The target is a protein-tyrosine-phosphatase from Campylobacterales: MKSIIFVCLGNICRSSLAEGVANQRVKELGLNVKIESAGLSRYHNGEAPCALSQEIAKKHGLDISHQISQHTSEFDLGSFDLVVALDESNKKELLSMGLSNVKKLGDFGFGGKGVADLYYEPHKEEEVWEMVSVGVEKILEEMF

The starting binder is a nanobody, numbered sequentially along its chain: EVQLVESGGGLVQAGGSLRLSCVASGISVSDGSLAWYRQPPGNERDWVATISDRGTEYADSVKGRFTVSRDNAKNTLYLQMNSLEPEDTATYYCWDFFKAIWGQGTLVTVSS

The two are predicted to dock like this:
Amino acid sequence: MKSIIFVCLGNICRSSLAEGVANQRVKELGLNVKIESAGLSRYHNGEAPCALSQEIAKKHGLDISHQISQHTSEFDLGSFDLVVALDESNKKELLSMGLSNVKKLGDFGFGGKGVADLYYEPHKEEEVWEMVSVGVEKILEEMF
Amino acid sequence: EVQLVESGGGLVQAGGSLRLSCVASGISVSDGSLAWYRQPPGNERDWVATISDRGTEYADSVKGRFTVSRDNAKNTLYLQMNSLEPEDTATYYCWDFFKAIWGQGTLVTVSS
């Protein structure tokens, strides 16, 4: 069984959305894939996804409200087939941990562009949705 | 318990200026990310500006005309609107990222 983990800083806006999108697409395609998400910071552990990500997901028929933010220490990141960073800062931190299985979500259709942090750019929720949805699709296409 | 209260809206002639206020209680304007949005009559709510620890960001349609600032002592966020156009007519809301709360709004009408 293939496995993917999406990683951003807080695991409330970006990687939580990516997990939800990936799980929905895996179900639609009938794939046997383990999908997880986590954050590089413990600050938001135990929190549900941020309101903006829940709203944009809901607009597109996806309910992510049940997710709970988790720190990367809850996982053996090296055991995943792919660790997907949401931006360059996330990727650099993951690589500093000695991981070799790290790609950016933006590597899949967006030339390596980082996914916007909605905390700073809350107006970019549609752009984040597009990058996440397209990126997830391309990741699954490459793995299968 | 957490409230955002906008004020300062009204009727103004095109080319005029107006300053909106958003008084916060239960949260601090000095922390986090706050934004101004506007909803033109019969339309969706549009982003106007954001202020955070990185500074300020503005929608292209208002850049150079609008300025966001905050007064931490008064726990108040401001929107200075200059060179107003009829297209700026909307109800203006302030919004807090973490609490995901909106104020009640203040109506700005720009007449030609």

All structures and outcomes here are computed predictions, and none has been tested experimentally.

Is the S33M mutant predicted to strengthen or weaken binding?

It is predicted to weaken it, so the starting design remains the reference, the best so far. The binder's Ser33, in CDR1, rests against the target's Tyr119 and hydrogen-bonds to its backbone. With methionine, no reliable binding pose emerges, plausibly because it is longer and lacks the hydroxyl.

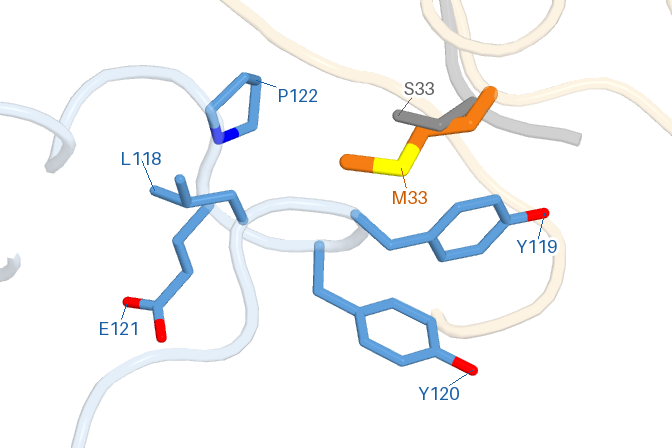
S33M overlaid on the reference pose, with the old side chain gray, the new one orange and target residues Leu118 to Pro122 blue. Only one of the repeated predictions is pictured each time, with dashes for its possible hydrogen bonds; the description keeps to bonds found in a majority of the models.

Does S52V with F98L improve complementarity at the interface?

No, predicted binding worsens. In the reference, Ser52 lies against the target's Tyr120, and Phe98 against its His44 and Tyr119. The mutant's placement is uncertain. Branched valine may fit poorly, or leucine may be a poor substitute for an aromatic ring.

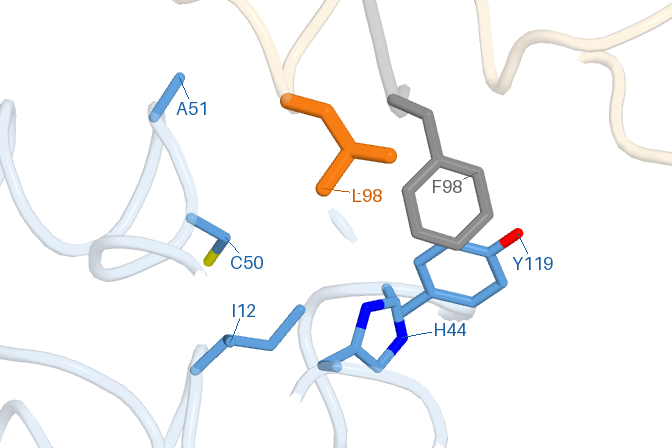
F98L with target residues including Ile12, His44 and Tyr119.

Would V29I with T56A be a step backward for this binder?

No, it is a predicted step forward, and both mutations enter the reference. Neither position touches the target steadily before or after, but the backbone of the binder's Asp31 gains a hydrogen bond to the target's Tyr119. The benefit may come indirectly through loop shape, from either mutation or both.

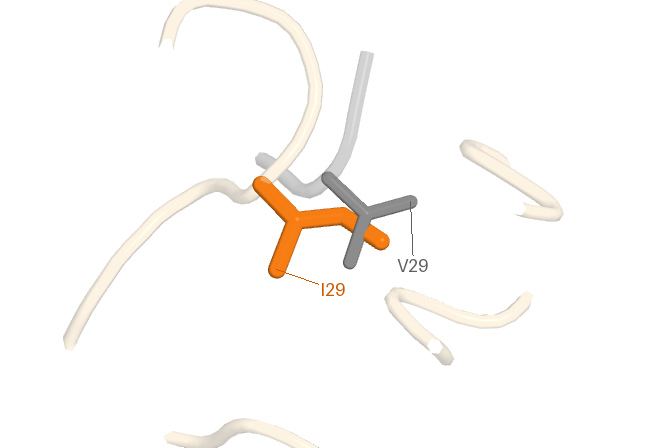
V29I, with no target residue near enough to be drawn.

Is W95K expected to strengthen or weaken binding?

It is expected to weaken it greatly. The binder's Trp95, in CDR3, packs against the target's Leu52 and Pro122, whereas the mutant finds no convincing pose. A flexible, charged lysine is probably ill suited to covering these nonpolar side chains.

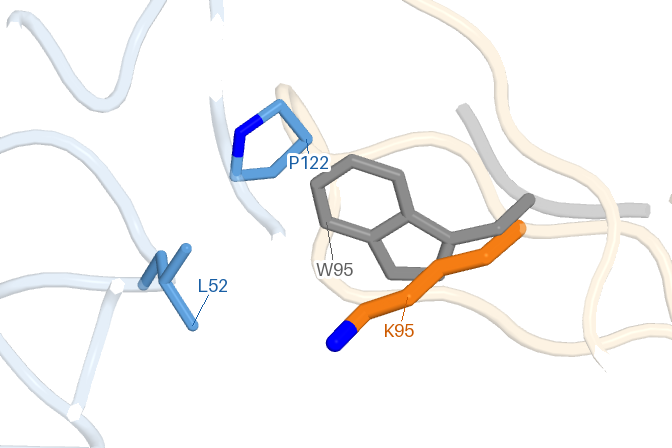
W95K beside the target's Leu52 and Pro122.

Do T50Y and D53E together improve the fit to the target?

No, modelled binding becomes much worse. In the reference's CDR2, Thr50 touches the target's Pro122, while Asp53 leans on and hydrogen-bonds to its Tyr120. The mutant cannot be placed reliably. Tyrosine may crowd the proline, or glutamate's extra carbon may misalign the hydrogen bond.

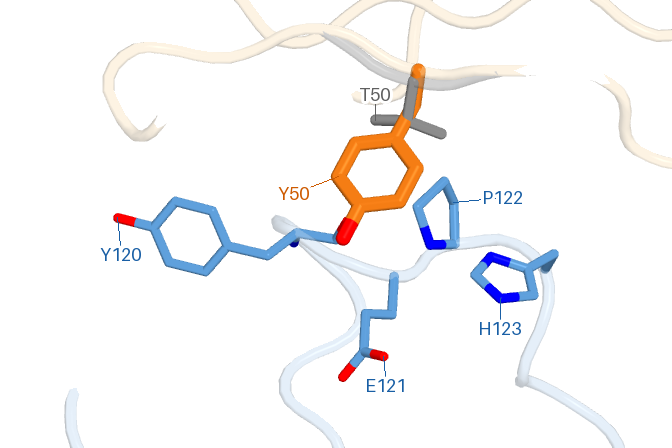
T50Y overlaid on the reference pose, with target residues Tyr120 to His123.

Would F97S with A100K set the binder back?

Yes, predicted binding falls sharply. The binder's Phe97 nestles among the target's Cys13, Cys50, Leu118 and Tyr119, while its Ala100 only grazes the target's Ala51 and Glu55. No dependable pose remains. Serine probably leaves a largely hydrophobic site unfilled, though the lysine may also contribute.

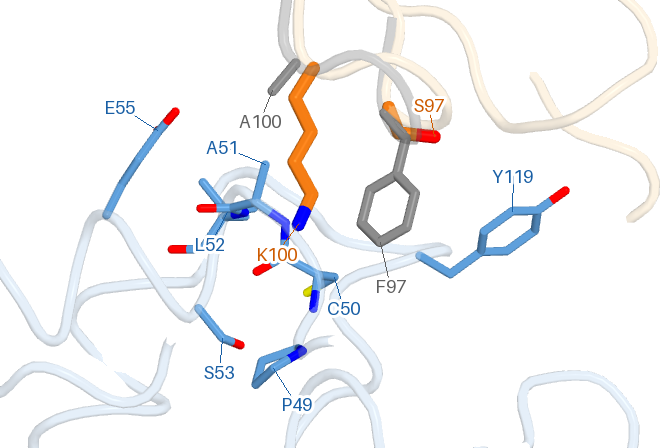
F97S and A100K overlaid on the reference pose, with target residues including Cys50, Ala51, Glu55 and Tyr119.

Is G32S predicted to tighten or loosen binding?

It is predicted to tighten it greatly, and this mutant becomes the reference. The contacts do not explain the gain: glycine and serine both just brush the target's Tyr119, and the binder's Asp31 loses its backbone hydrogen bond to that residue. Serine, being less flexible, may hold CDR1 in a useful shape.

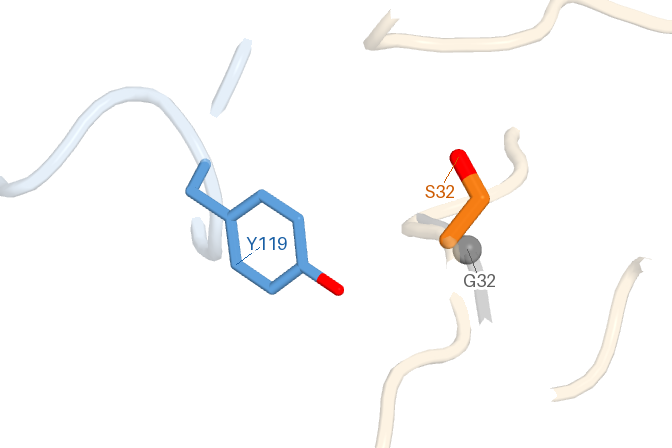
G32S next to the target's Tyr119.

Does S52L with W95F make the surfaces more complementary?

No, computed binding is far worse. The reference sets Ser52 against the target's Tyr120 and Trp95 against its Leu52 and Pro122, but the mutant has no well-defined pose. Leucine may be too bulky for the first site, or phenylalanine too small for the second.

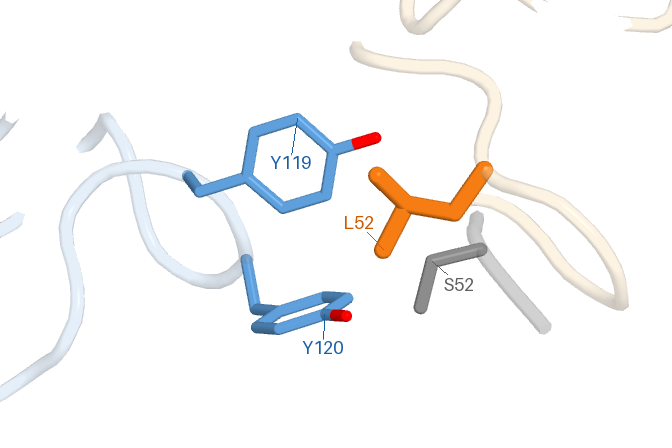
S52L beside the target's Tyr119 and Tyr120.

Would S33T with D53V be a step backward?

Yes, a large one in predicted binding. The reference's Ser33 makes two hydrogen bonds with the target's Tyr119, one through its own backbone, and its Asp53 bonds to the target's Tyr120. Where the mutant sits is unclear. Valine cannot make aspartate's bond, and threonine's added methyl may disturb a close fit.

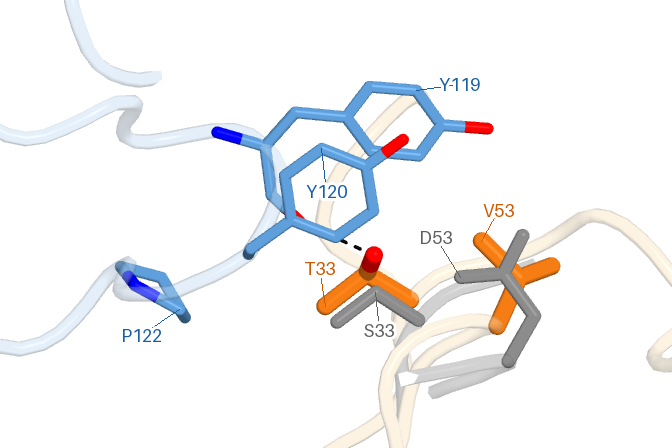
S33T and D53V with the target's Tyr119, Tyr120 and Pro122.

Is S33W predicted to strengthen or weaken binding?

It is predicted to weaken it severely. The binder's small Ser33 fits against the target's Tyr119 with two hydrogen bonds, while tryptophan yields no trustworthy pose. As with methionine, there seems to be too little room.

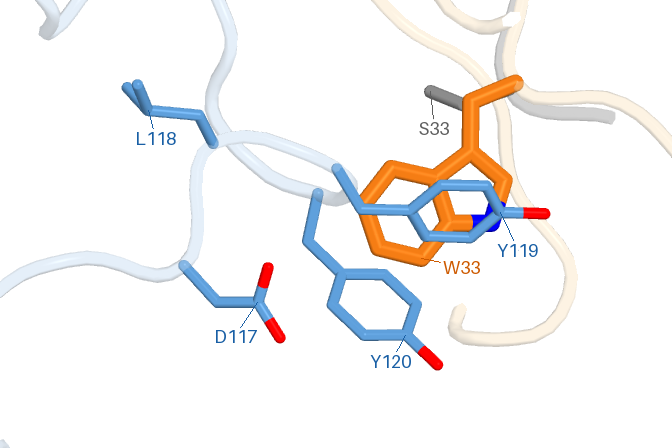
S33W overlaid on the reference pose, with target residues Asp117 to Tyr120.

Does S33T with A56T improve the interface?

No, predicted binding worsens. The binder's Thr33 still touches the target's Tyr119 and bonds to that residue's backbone, but the bond from its own backbone disappears. The binder's Phe97 also loses contact with the target's Cys13. One methyl may be enough to shift the fit, although A56T, still without steady target contact, undoes part of an earlier favorable pair and could share responsibility.

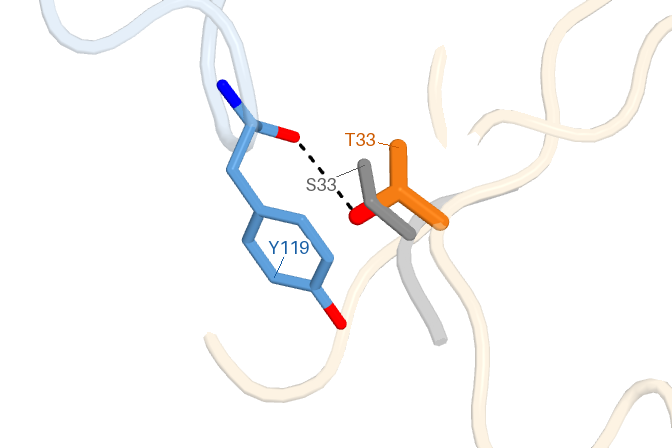
S33T beside the target's Tyr119.

Would S28D with F98W cost the binder ground?

No, it is predicted to gain ground, and both mutations join the reference. The binder's Trp98 keeps phenylalanine's contacts with the target's His44 and Tyr119 and also reaches its Ile12. The binder's Ser32 gains a backbone hydrogen bond to the same tyrosine. The larger ring is a plausible cause, since binder position 28 has no lasting contact either way, but the pair does not separate their effects.

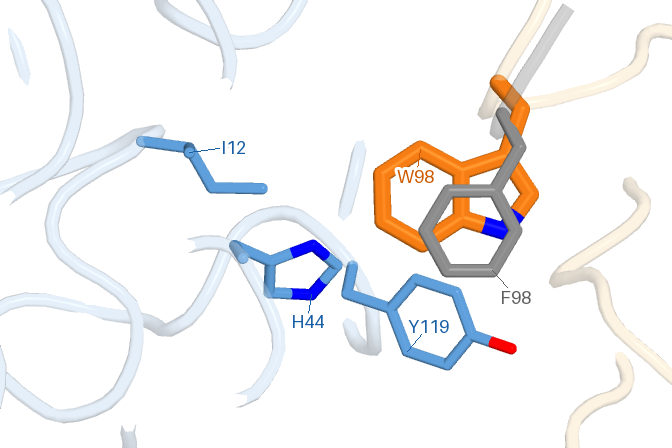
F98W with the target's Ile12, His44 and Tyr119.

Is R54K with W95V expected to strengthen or weaken binding?

It is expected to weaken it greatly. The reference's Arg54 lies against the target's Tyr120, and its Trp95 against the target's Pro122. The mutant settles into no clear pose. Both mutations remove flat groups suited to packing on rings, and either loss could matter.

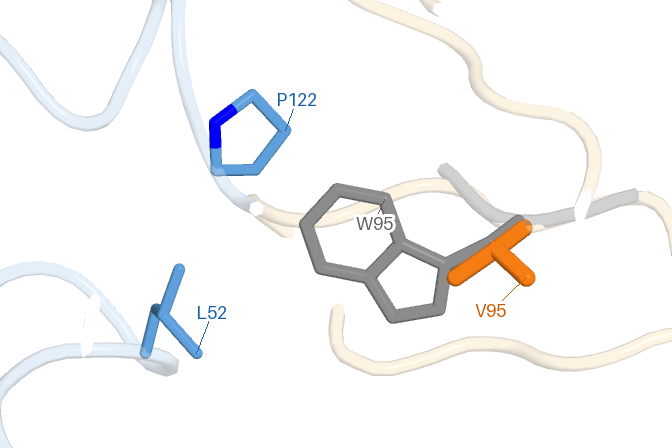
W95V overlaid on the reference pose, with the target's Leu52 and Pro122.

Do S32G and W98A improve complementarity?

No, modelled binding is much worse. The binder's Ala98 keeps none of tryptophan's steady contacts with the target's Ile12, His44 and Tyr119. In CDR1, positions 32 and 33 lose their backbone hydrogen bonds to that tyrosine, while Asp31 regains one. Lost packing and a rearranged loop may both contribute.

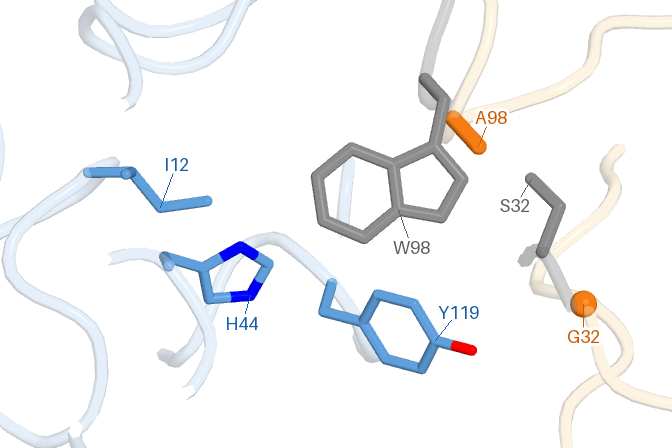
W98A and S32G with the target's Ile12, His44 and Tyr119.

Would S32G with W98F be a setback?

Yes, predicted binding drops steeply. The binder's Phe98 retains contact with the target's His44 and Tyr119 but misses its Ile12, and the CDR1 hydrogen bonds shift just as in the previous mutant. Keeping an aromatic ring is not enough, which fits the large effect of G32S alone.

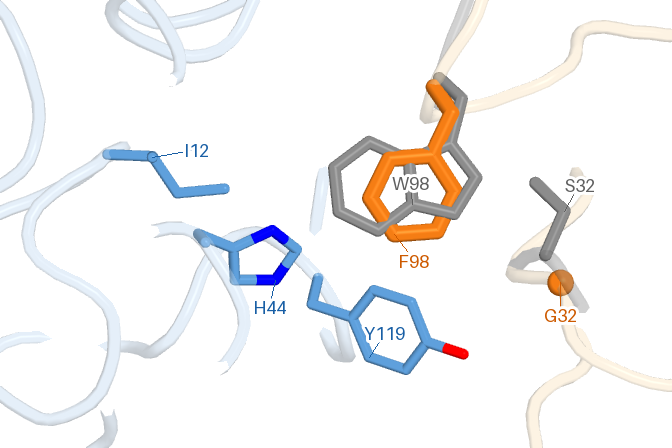
W98F and S32G with the target's Ile12, His44 and Tyr119.

Is S33N predicted to strengthen or weaken binding?

It is predicted to weaken it greatly. Asparagine still touches the target's Tyr119 and bonds to its backbone, but binder positions 32 and 33 both lose their own backbone bonds to it. Even a modestly larger polar side chain appears to displace the loop.

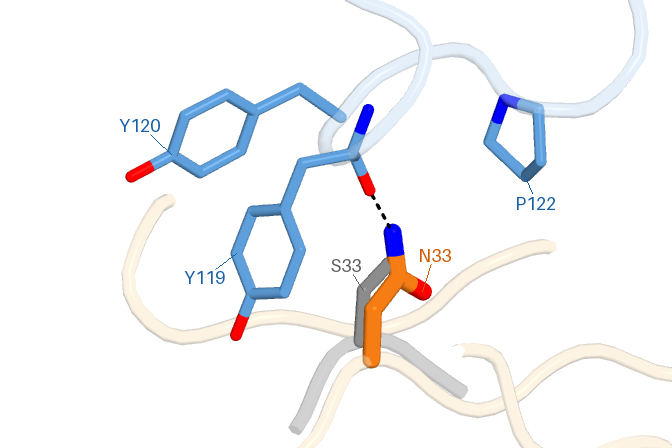
S33N with the target's Tyr119, Tyr120 and Pro122.

Does D53F with E57N give a better match to the target?

No, computed binding is far worse. Binder position 53 trades its hydrogen bond to the target's Tyr120 for packing on that residue and neighboring Tyr119. E57N removes a negative charge near the target's Glu121, leaving an asparagine that skims its Tyr120. The binder's Arg54 gains a hydrogen bond to the target's Tyr120, but its Ser32 loses the backbone bond to the target's Tyr119. The lost bonds may outweigh the new contacts and reduced repulsion.

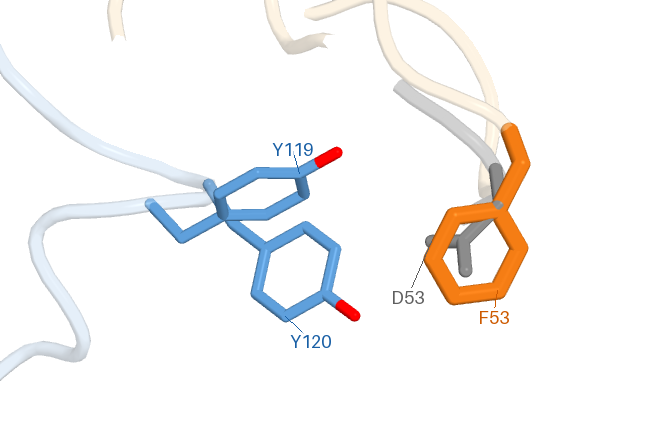
D53F beside the target's Tyr119 and Tyr120.

Which design comes out best?

The one carrying S28D, V29I, G32S, T56A and F98W has a confidently modelled interface and is predicted to bind far better than the start: EVQLVESGGGLVQAGGSLRLSCVASGIDISDSSLAWYRQPPGNERDWVATISDRGAEYADSVKGRFTVSRDNAKNTLYLQMNSLEPEDTATYYCWDFWKAIWGQGTLVTVSS

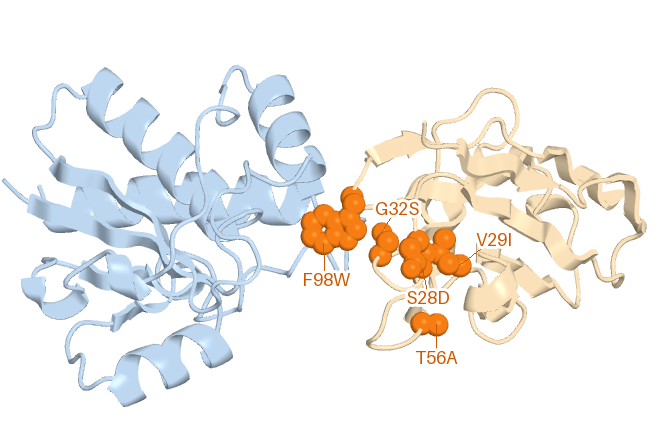
The final complex, with the target pale blue, the binder pale orange and the side chains that differ from the start as orange spheres.

What does this target want from a binder?

The predictions favor small polar residues around the target's Tyr119 and Tyr120. The binder's Ser32 and Ser33 hydrogen-bond to the first, while its Asp53 bonds to the second, with its Ser52 and Arg54 packed alongside.

They also favor large aromatic side chains in CDR3: Trp95 on the target's Pro122, Phe97 among its Cys13, Cys50, Leu118 and Tyr119, and Trp98 across its Ile12, His44 and Tyr119. The binder's Thr50 and framework Trp47 add packing on the target's Pro122 and His123, respectively.

In the binder, the predictions argue most directly against glycine at position 32, side chains larger than serine at 33 and lysine at 95. Shrinking the CDR3 aromatics, enlarging Ser52 or replacing Asp53 also looks unfavorable, although that evidence comes from paired mutations.